# Nanobody replacements at the surface of a Rhizobium SH3b domain-containing protein

Target, an SH3b domain-containing protein from Rhizobium (possibly a single domain of it): MKFRTKIQLTLLAGALATAGPIVGQAAATEYAKTDVVLRSGPSALFPAVGTVLAGSRVHMYGCTKQIRWCDVRVCGRRGWIPSGDVDIEYHRQRMPISTYVHVAEKPAIAVVSFDIDTYWSQNYSQLYFYDEIGNWRTIN

Starting nanobody (VHH): QVQLVESGGGLVQPGRSLRLSCAASGYTLSLYYSAWYRQAPGKQRELVASISRFGRIKYADSVKGRFTISRDNGKNTVYLQMNSLKPEDTAVYYCNVDFDLYWGQGTQVTVSS

Co-folded model of the target and the binder:
Amino acid sequence: MKFRTKIQLTLLAGALATAGPIVGQAAATEYAKTDVVLRSGPSALFPAVGTVLAGSRVHMYGCTKQIRWCDVRVCGRRGWIPSGDVDIEYHRQRMPISTYVHVAEKPAIAVVSFDIDTYWSQNYSQLYFYDEIGNWRTIN
Amino acid sequence: QVQLVESGGGLVQPGRSLRLSCAASGYTLSLYYSAWYRQAPGKQRELVASISRFGRIKYADSVKGRFTISRDNGKNTVYLQMNSLKPEDTAVYYCNVDFDLYWGQGTQVTVSS
């Protein structure tokens, strides 16, 4: 059974202020919908950096502006998967991102961009393709 | 559906040459990393040679100067030219594309007197 954290913000008008409200994220958890390739950037043409098994829990940092690719961490690896391969569990129901944004009280899908210099140096400096980052810049 | 089909293996005498081919379908090789790996009985699979999307080539130290990797984009095929073969080169040779993602079934190379 997954633990759910209730978000509460309480400020009472006309009373002495007490300890602030407990603020947490909405109780949503992200999973891989299918077996999916973890990419080193937001396109299927970027080098693969692993495979994520269907049903694996992922930590989603956000998605590109058009919500086509999502930046995730899974088992200590960082990378990108297509948004269509992400399920969100919200209130004990798994659903696509597209459904989640309609049913969640405060749906927040962070918009992230991809800066190859920062992203690759932080995550992939020891991988075979890192030496070619200059070539990858000219394509992007 | 991506398929990688290796060919060109066989039994040869030491000092002879073989050329391995890996023909791809369902995947454009020029857009991706391609490599040859080998696995001898009782040993772990090891990188032999690789060619990046941008044409950067790497070899294992044990094969430098004897083996040559190349790619023919028109035939969507990657090759391994193996010269001056030694008994230590005996292994199953595997084609690999997009790093760890796609693998062929392997082709046996046996170098024996």

The site on the target comprised strand residues Val37, Arg39 and Thr51, helix residues Asn135 and Trp136, and loop residues Ala44, Leu45, Pro47, Ala48, Tyr128, Asp131, Glu132 and Ile139. The starting nanobody met it with all three CDR loops. Residues are numbered sequentially along each chain, not by an antibody scheme.

All structures and effects on binding were computed, and none was measured. Every replacement was made in the nanobody, and each variant was compared with the parent sequence, meaning the best design up to that point.

## S52T

Ser52 in CDR2 formed a hydrogen bond with the target's Glu132. Replacing it with threonine gave higher predicted affinity, and the variant became the parent sequence. Thr52 kept the bond and also packed against Glu132 and the target's Tyr128. Its extra methyl group probably added contact without displacing the hydroxyl.

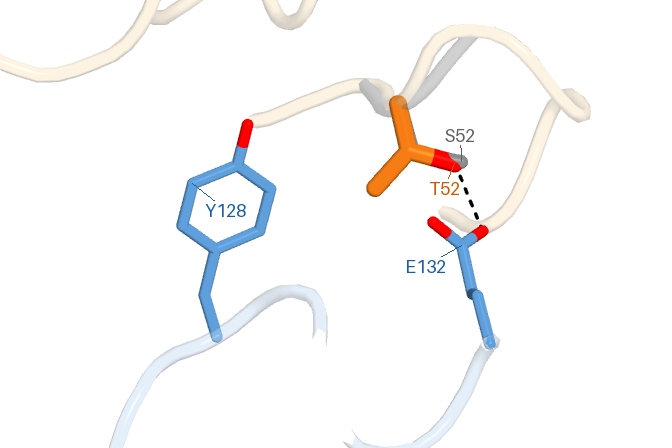
S52T beside target Tyr128 and Glu132, with the old side chain in gray, the new one in orange and target residues in blue. Each close-up shows one of several predicted models, with close polar atoms joined by dashes; the text follows the consensus of the predictions, so the two can differ.

## T52I+R53A+F54H

Three CDR2 residues were replaced: Thr52, which touched target Tyr128 and Glu132; Arg53, which lay against Trp136; and Phe54, which contacted Glu132, Asn135, Trp136 and Ile139. Predicted affinity was far lower, and the complex could not be modelled reliably. The loss of a hydroxyl, a long side chain and a nonpolar ring could each have contributed.

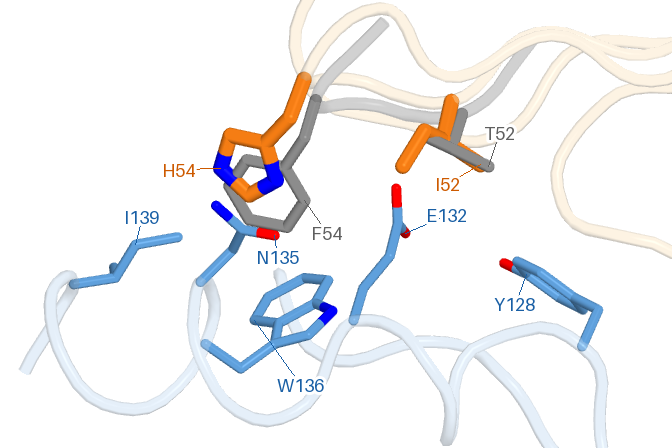
T52I and F54H laid onto the parent pose, with target Tyr128, Glu132, Asn135, Trp136 and Ile139.

## Y27L+Y32F+R53F

In CDR1, Tyr27 hydrogen-bonded to target Arg39, while Tyr32 bonded to the Ala44 backbone and rested on Leu45. Arg53 contacted target Trp136. Replacing all three led to much lower predicted affinity and an uncertain binding position. A rigid ring may have been a poor substitute for flexible, charged Arg53, but that replacement was not isolated.

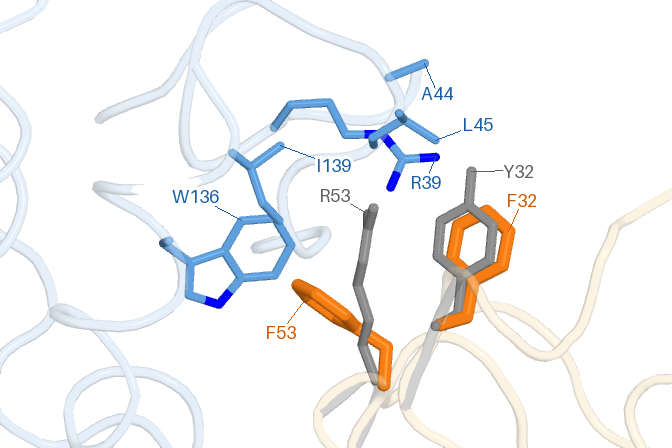
R53F and Y32F superimposed on the parent pose, near target Arg39, Ala44, Leu45, Trp136 and Ile139.

## L31R+D98G+F99G

Leu31 touched target Leu45. In CDR3, Asp98 made a salt bridge with target Arg39 and a hydrogen bond to the Ala48 backbone, and Phe99 lay against Tyr128. The triple variant had far lower predicted affinity, with no dependable pose. Glycine cannot supply the carboxylate of Asp98, and arginine probably suited the nonpolar Leu45 surface poorly.

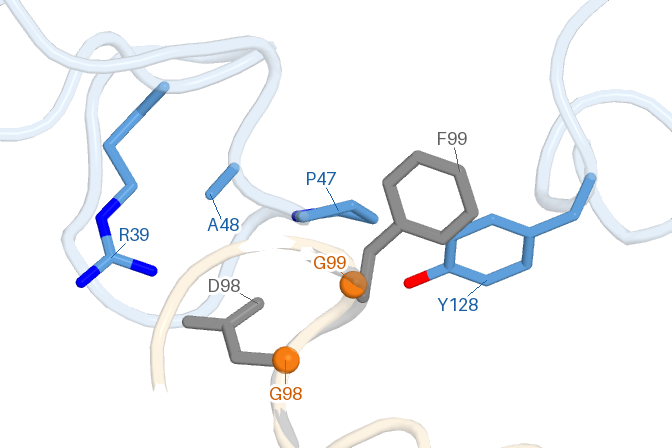
D98G and F99G with target Arg39, Pro47, Ala48 and Tyr128.

## Y27V+Y32F+F99G

This variant replaced Tyr27 and Tyr32, the hydrogen-bond partners of target Arg39 and Ala44, along with Phe99, which packed against Tyr128. Predicted affinity was higher, so all three replacements were carried forward.

Val27 made no lasting contact, Phe32 only grazed target Arg39, Ala44 and Leu45, and Gly99 scarcely reached Tyr128. Nanobody Leu101 gained packing against Ala48, while Leu31 lost Leu45 and Thr52 lost Tyr128. These contacts did not readily explain the gain. The result did suggest that Y32F and F99G were not the main liabilities in the preceding two variants.

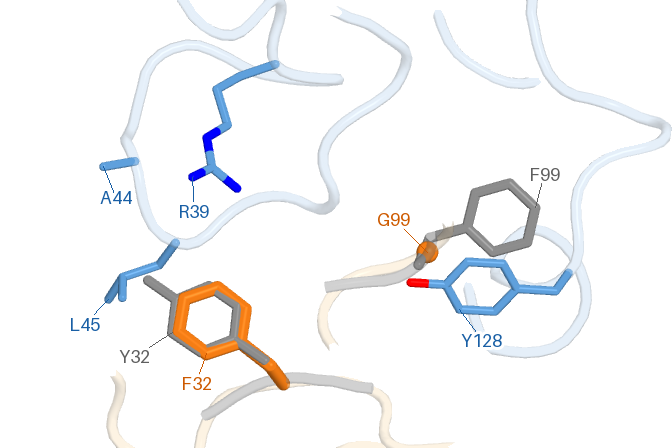
Y32F and F99G alongside target Arg39, Ala44, Leu45 and Tyr128.

## F54H+D98F+L101Q

Phe54 sat on the target patch around Trp136, Asp98 bonded to Arg39 and Ala48, and Leu101 covered Val37 and Ala48. With all three replaced, predicted affinity was much lower and no convincing complex emerged. The variant put polar groups at two packing positions and removed a charge pair, any of which might have been costly.

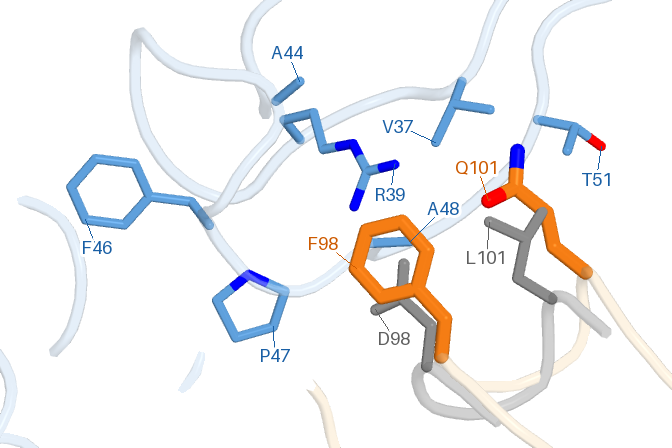
D98F and L101Q laid onto the parent pose, with target Val37, Arg39, Ala44, Phe46, Pro47, Ala48 and Thr51.

## F32L

Phe32 made only marginal contact with target Arg39, Ala44 and Leu45. Leucine in its place gave lower predicted affinity, and the parent sequence was retained. Leu32 had no persistent contact with the target, suggesting that the ring's greater reach was useful.

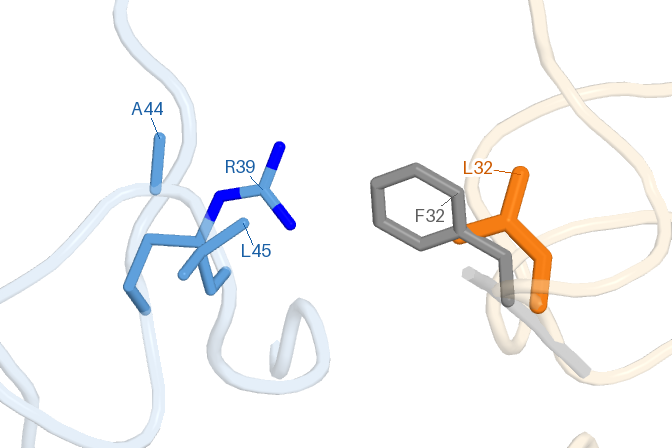
F32L near target Arg39, Ala44 and Leu45.

## T52S+G99K+D100N

Thr52 bonded to and packed against target Glu132, Gly99 lightly touched Tyr128, and Asp100 had no stable partner. The combined replacements produced higher predicted affinity, and this variant became the parent sequence.

The restored Ser52 kept the hydrogen bond, Lys99 packed against Tyr128, and Asn100 remained free of steady contact. Lysine's methylene chain can lie along an aromatic ring, and the more positive net charge may have suited the target's acidic Asp131 and Glu132. No single replacement could be credited.

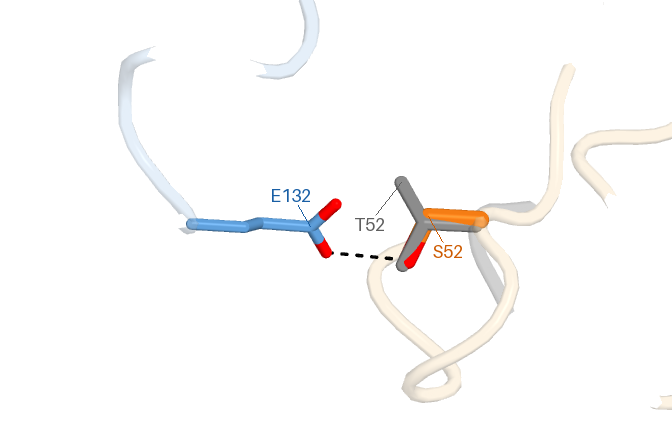
T52S next to target Glu132.

## Y33H

Tyr33 in CDR1 packed against target Tyr128. Predicted affinity was far lower with histidine, although His33 still touched the same residue. The contacts alone did not account for the size of the loss; the smaller, more polar ring may have packed less well.

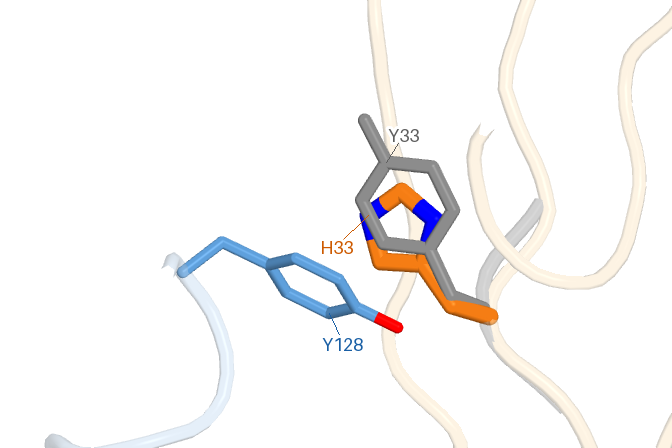
Y33H against target Tyr128.

## L31T+F54Y+Y102F

In the current parent sequence, Leu31 again contacted target Leu45, Phe54 occupied the Trp136 patch, and Tyr102 brushed Arg39. Replacing them gave much lower predicted affinity and left the pose unresolved. Threonine offers less nonpolar surface than leucine, and a hydroxyl at position 54 may have been hard to accommodate, though these effects were not separated.

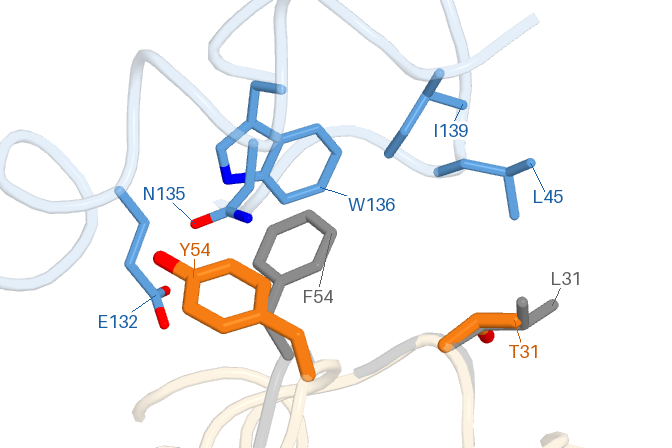
F54Y and L31T superimposed on the parent pose, with target Leu45, Glu132, Asn135, Trp136 and Ile139.

## K99F

Lys99, which lay against target Tyr128, was returned to the starting phenylalanine. The result was far lower predicted affinity. Phe99 also packed against Tyr128, so contact alone did not distinguish them. Because glycine had also appeared here in an improved variant, the bulky ring may have been a burden, in addition to any loss from removing the charge.

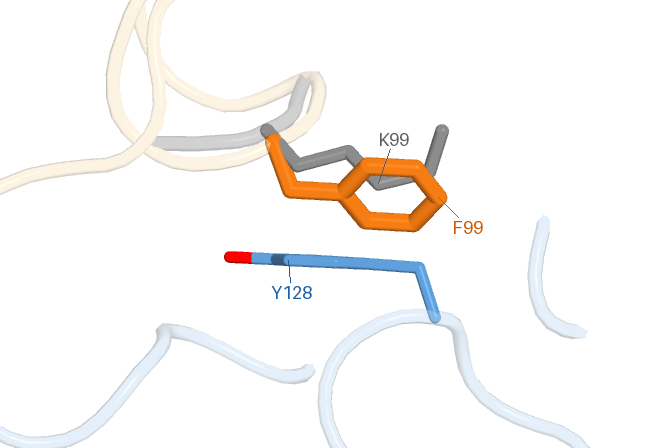
K99F beside target Tyr128.

## F54R

Phe54, in contact with target Glu132, Asn135, Trp136 and Ile139, was replaced on its own. Arginine gave far lower predicted affinity, and the nanobody could not be placed with confidence. Despite the nearby glutamate, this patch apparently favored a nonpolar ring over a positive charge.

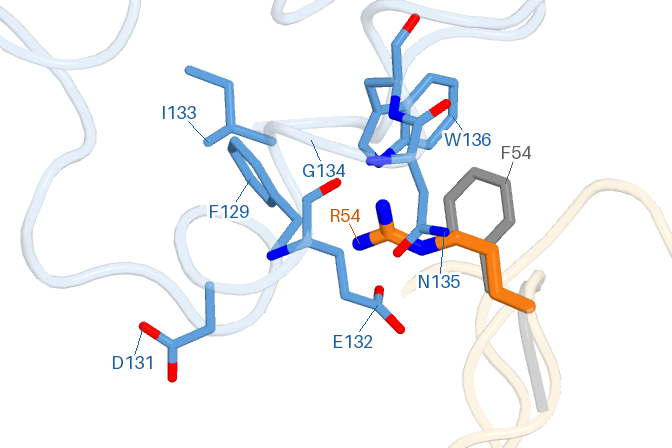
F54R laid onto the parent pose, among target Phe129, Asp131, Glu132, Ile133, Gly134, Asn135 and Trp136.

## F32Y+K99F+N100D

Three positions reverted to their starting residues. Beforehand, Phe32 packed against target Leu45, Lys99 touched Tyr128, and Asn100 had no steady contact. Predicted affinity was again much lower. Tyr32 only skimmed target Arg39, Ala44 and Leu45, Phe99 met Tyr128, and Asp100 touched Gln8, outside the main site. K99F had caused a large loss alone and could have been sufficient here.

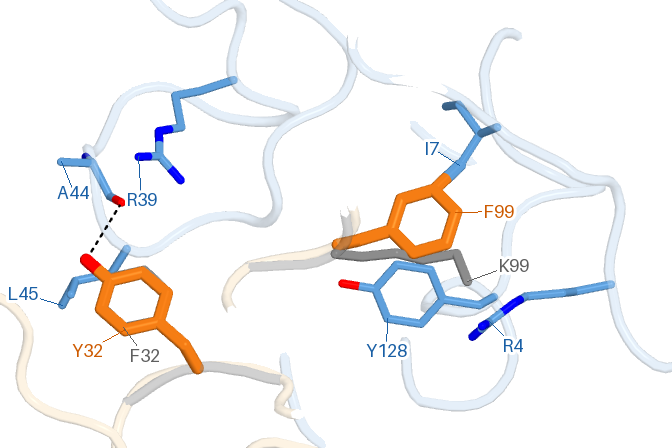
F32Y and K99F, with the parent nanobody laid onto the new pose, near target Arg4, Ile7, Arg39, Ala44, Leu45 and Tyr128.

## L31W+F54I+D98R

Leu31 rested on target Leu45, Phe54 on the Trp136 patch, and Asp98 paired with Arg39 and the Ala48 backbone. The variant showed far lower predicted affinity and yielded no trustworthy pose. Arg98 would have faced a like charge in Arg39, while the bulk of Trp31 and the missing ring at position 54 may have added to the loss.

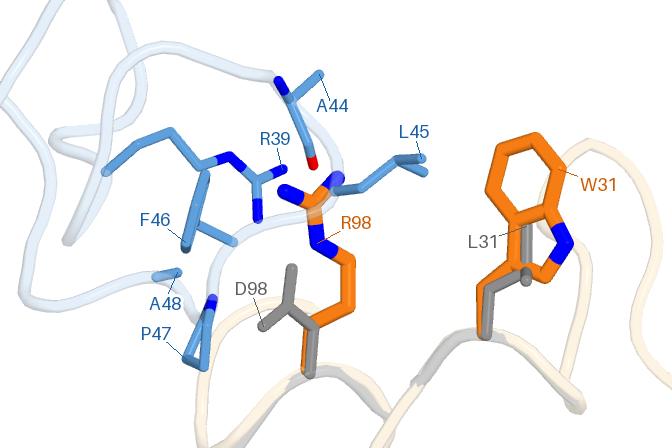
D98R and L31W superimposed on the parent pose, with target Arg39, Ala44, Leu45, Phe46, Pro47 and Ala48.

## L31I+F32I+S52Y

Leu31 and Phe32 both contacted target Leu45, and Ser52 hydrogen-bonded to Glu132. Their replacement gave much lower predicted affinity, with no well-defined complex. Tyrosine was probably too long to reproduce the serine's bond, and the two β-branched isoleucines may have fitted Leu45 poorly.

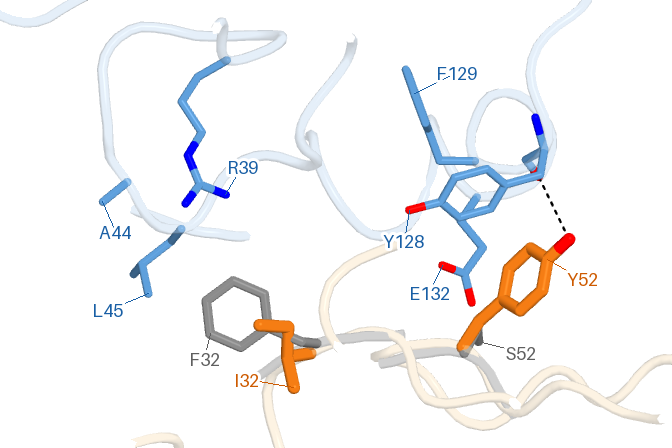
F32I and S52Y with target Arg39, Ala44, Leu45, Tyr128, Phe129 and Glu132.

## The resulting design and the target's preferences

The best design was the T52S+G99K+D100N variant: QVQLVESGGGLVQPGRSLRLSCAASGVTLSLFYSAWYRQAPGKQRELVASISRFGRIKYADSVKGRFTISRDNGKNTVYLQMNSLKPEDTAVYYCNVDKNLYWGQGTQVTVSS

It differed from the start by Y27V+Y32F+F99K+D100N, had far higher predicted affinity, and formed a confidently modelled interface.

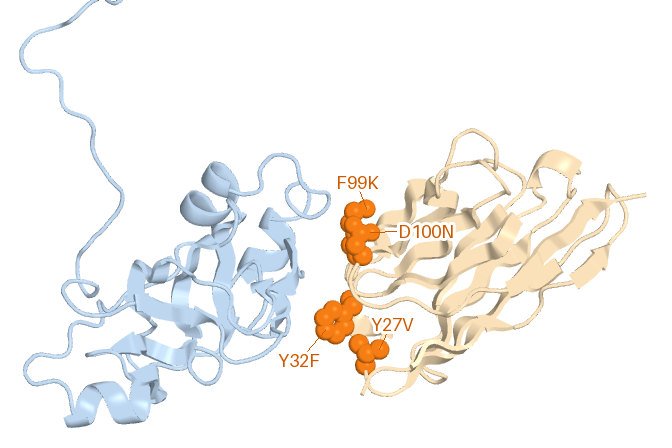
The whole final complex, with the target in pale blue, the nanobody in pale orange and side chains that differ from the start as orange spheres.

In CDR2, the predictions favored Phe54 on the target patch of Glu132, Asn135, Trp136 and Ile139, and a small hydroxyl side chain, serine or threonine, at position 52 to bond with Glu132. Arg53 against Trp136 was replaced only in combinations, and Arg56, which formed a salt bridge with Asp131, was never varied.

In CDR1 and CDR3, they favored Tyr33 and Lys99 against target Tyr128, nonpolar Leu31 and Phe32 on Leu45, and Leu101 over Val37 and Ala48. Acidic Asp98 engaged Arg39 and the Ala48 backbone. The support for nanobody positions 31, 98 and 101 came only from combined replacements.

The clearest replacements to avoid, on these predictions, were Y33H, F54R and K99F, followed by the less costly F32L. Every variant that altered Leu31, Arg53, Phe54 or Asp98 had far lower predicted affinity, so the predictions favored leaving those four in place.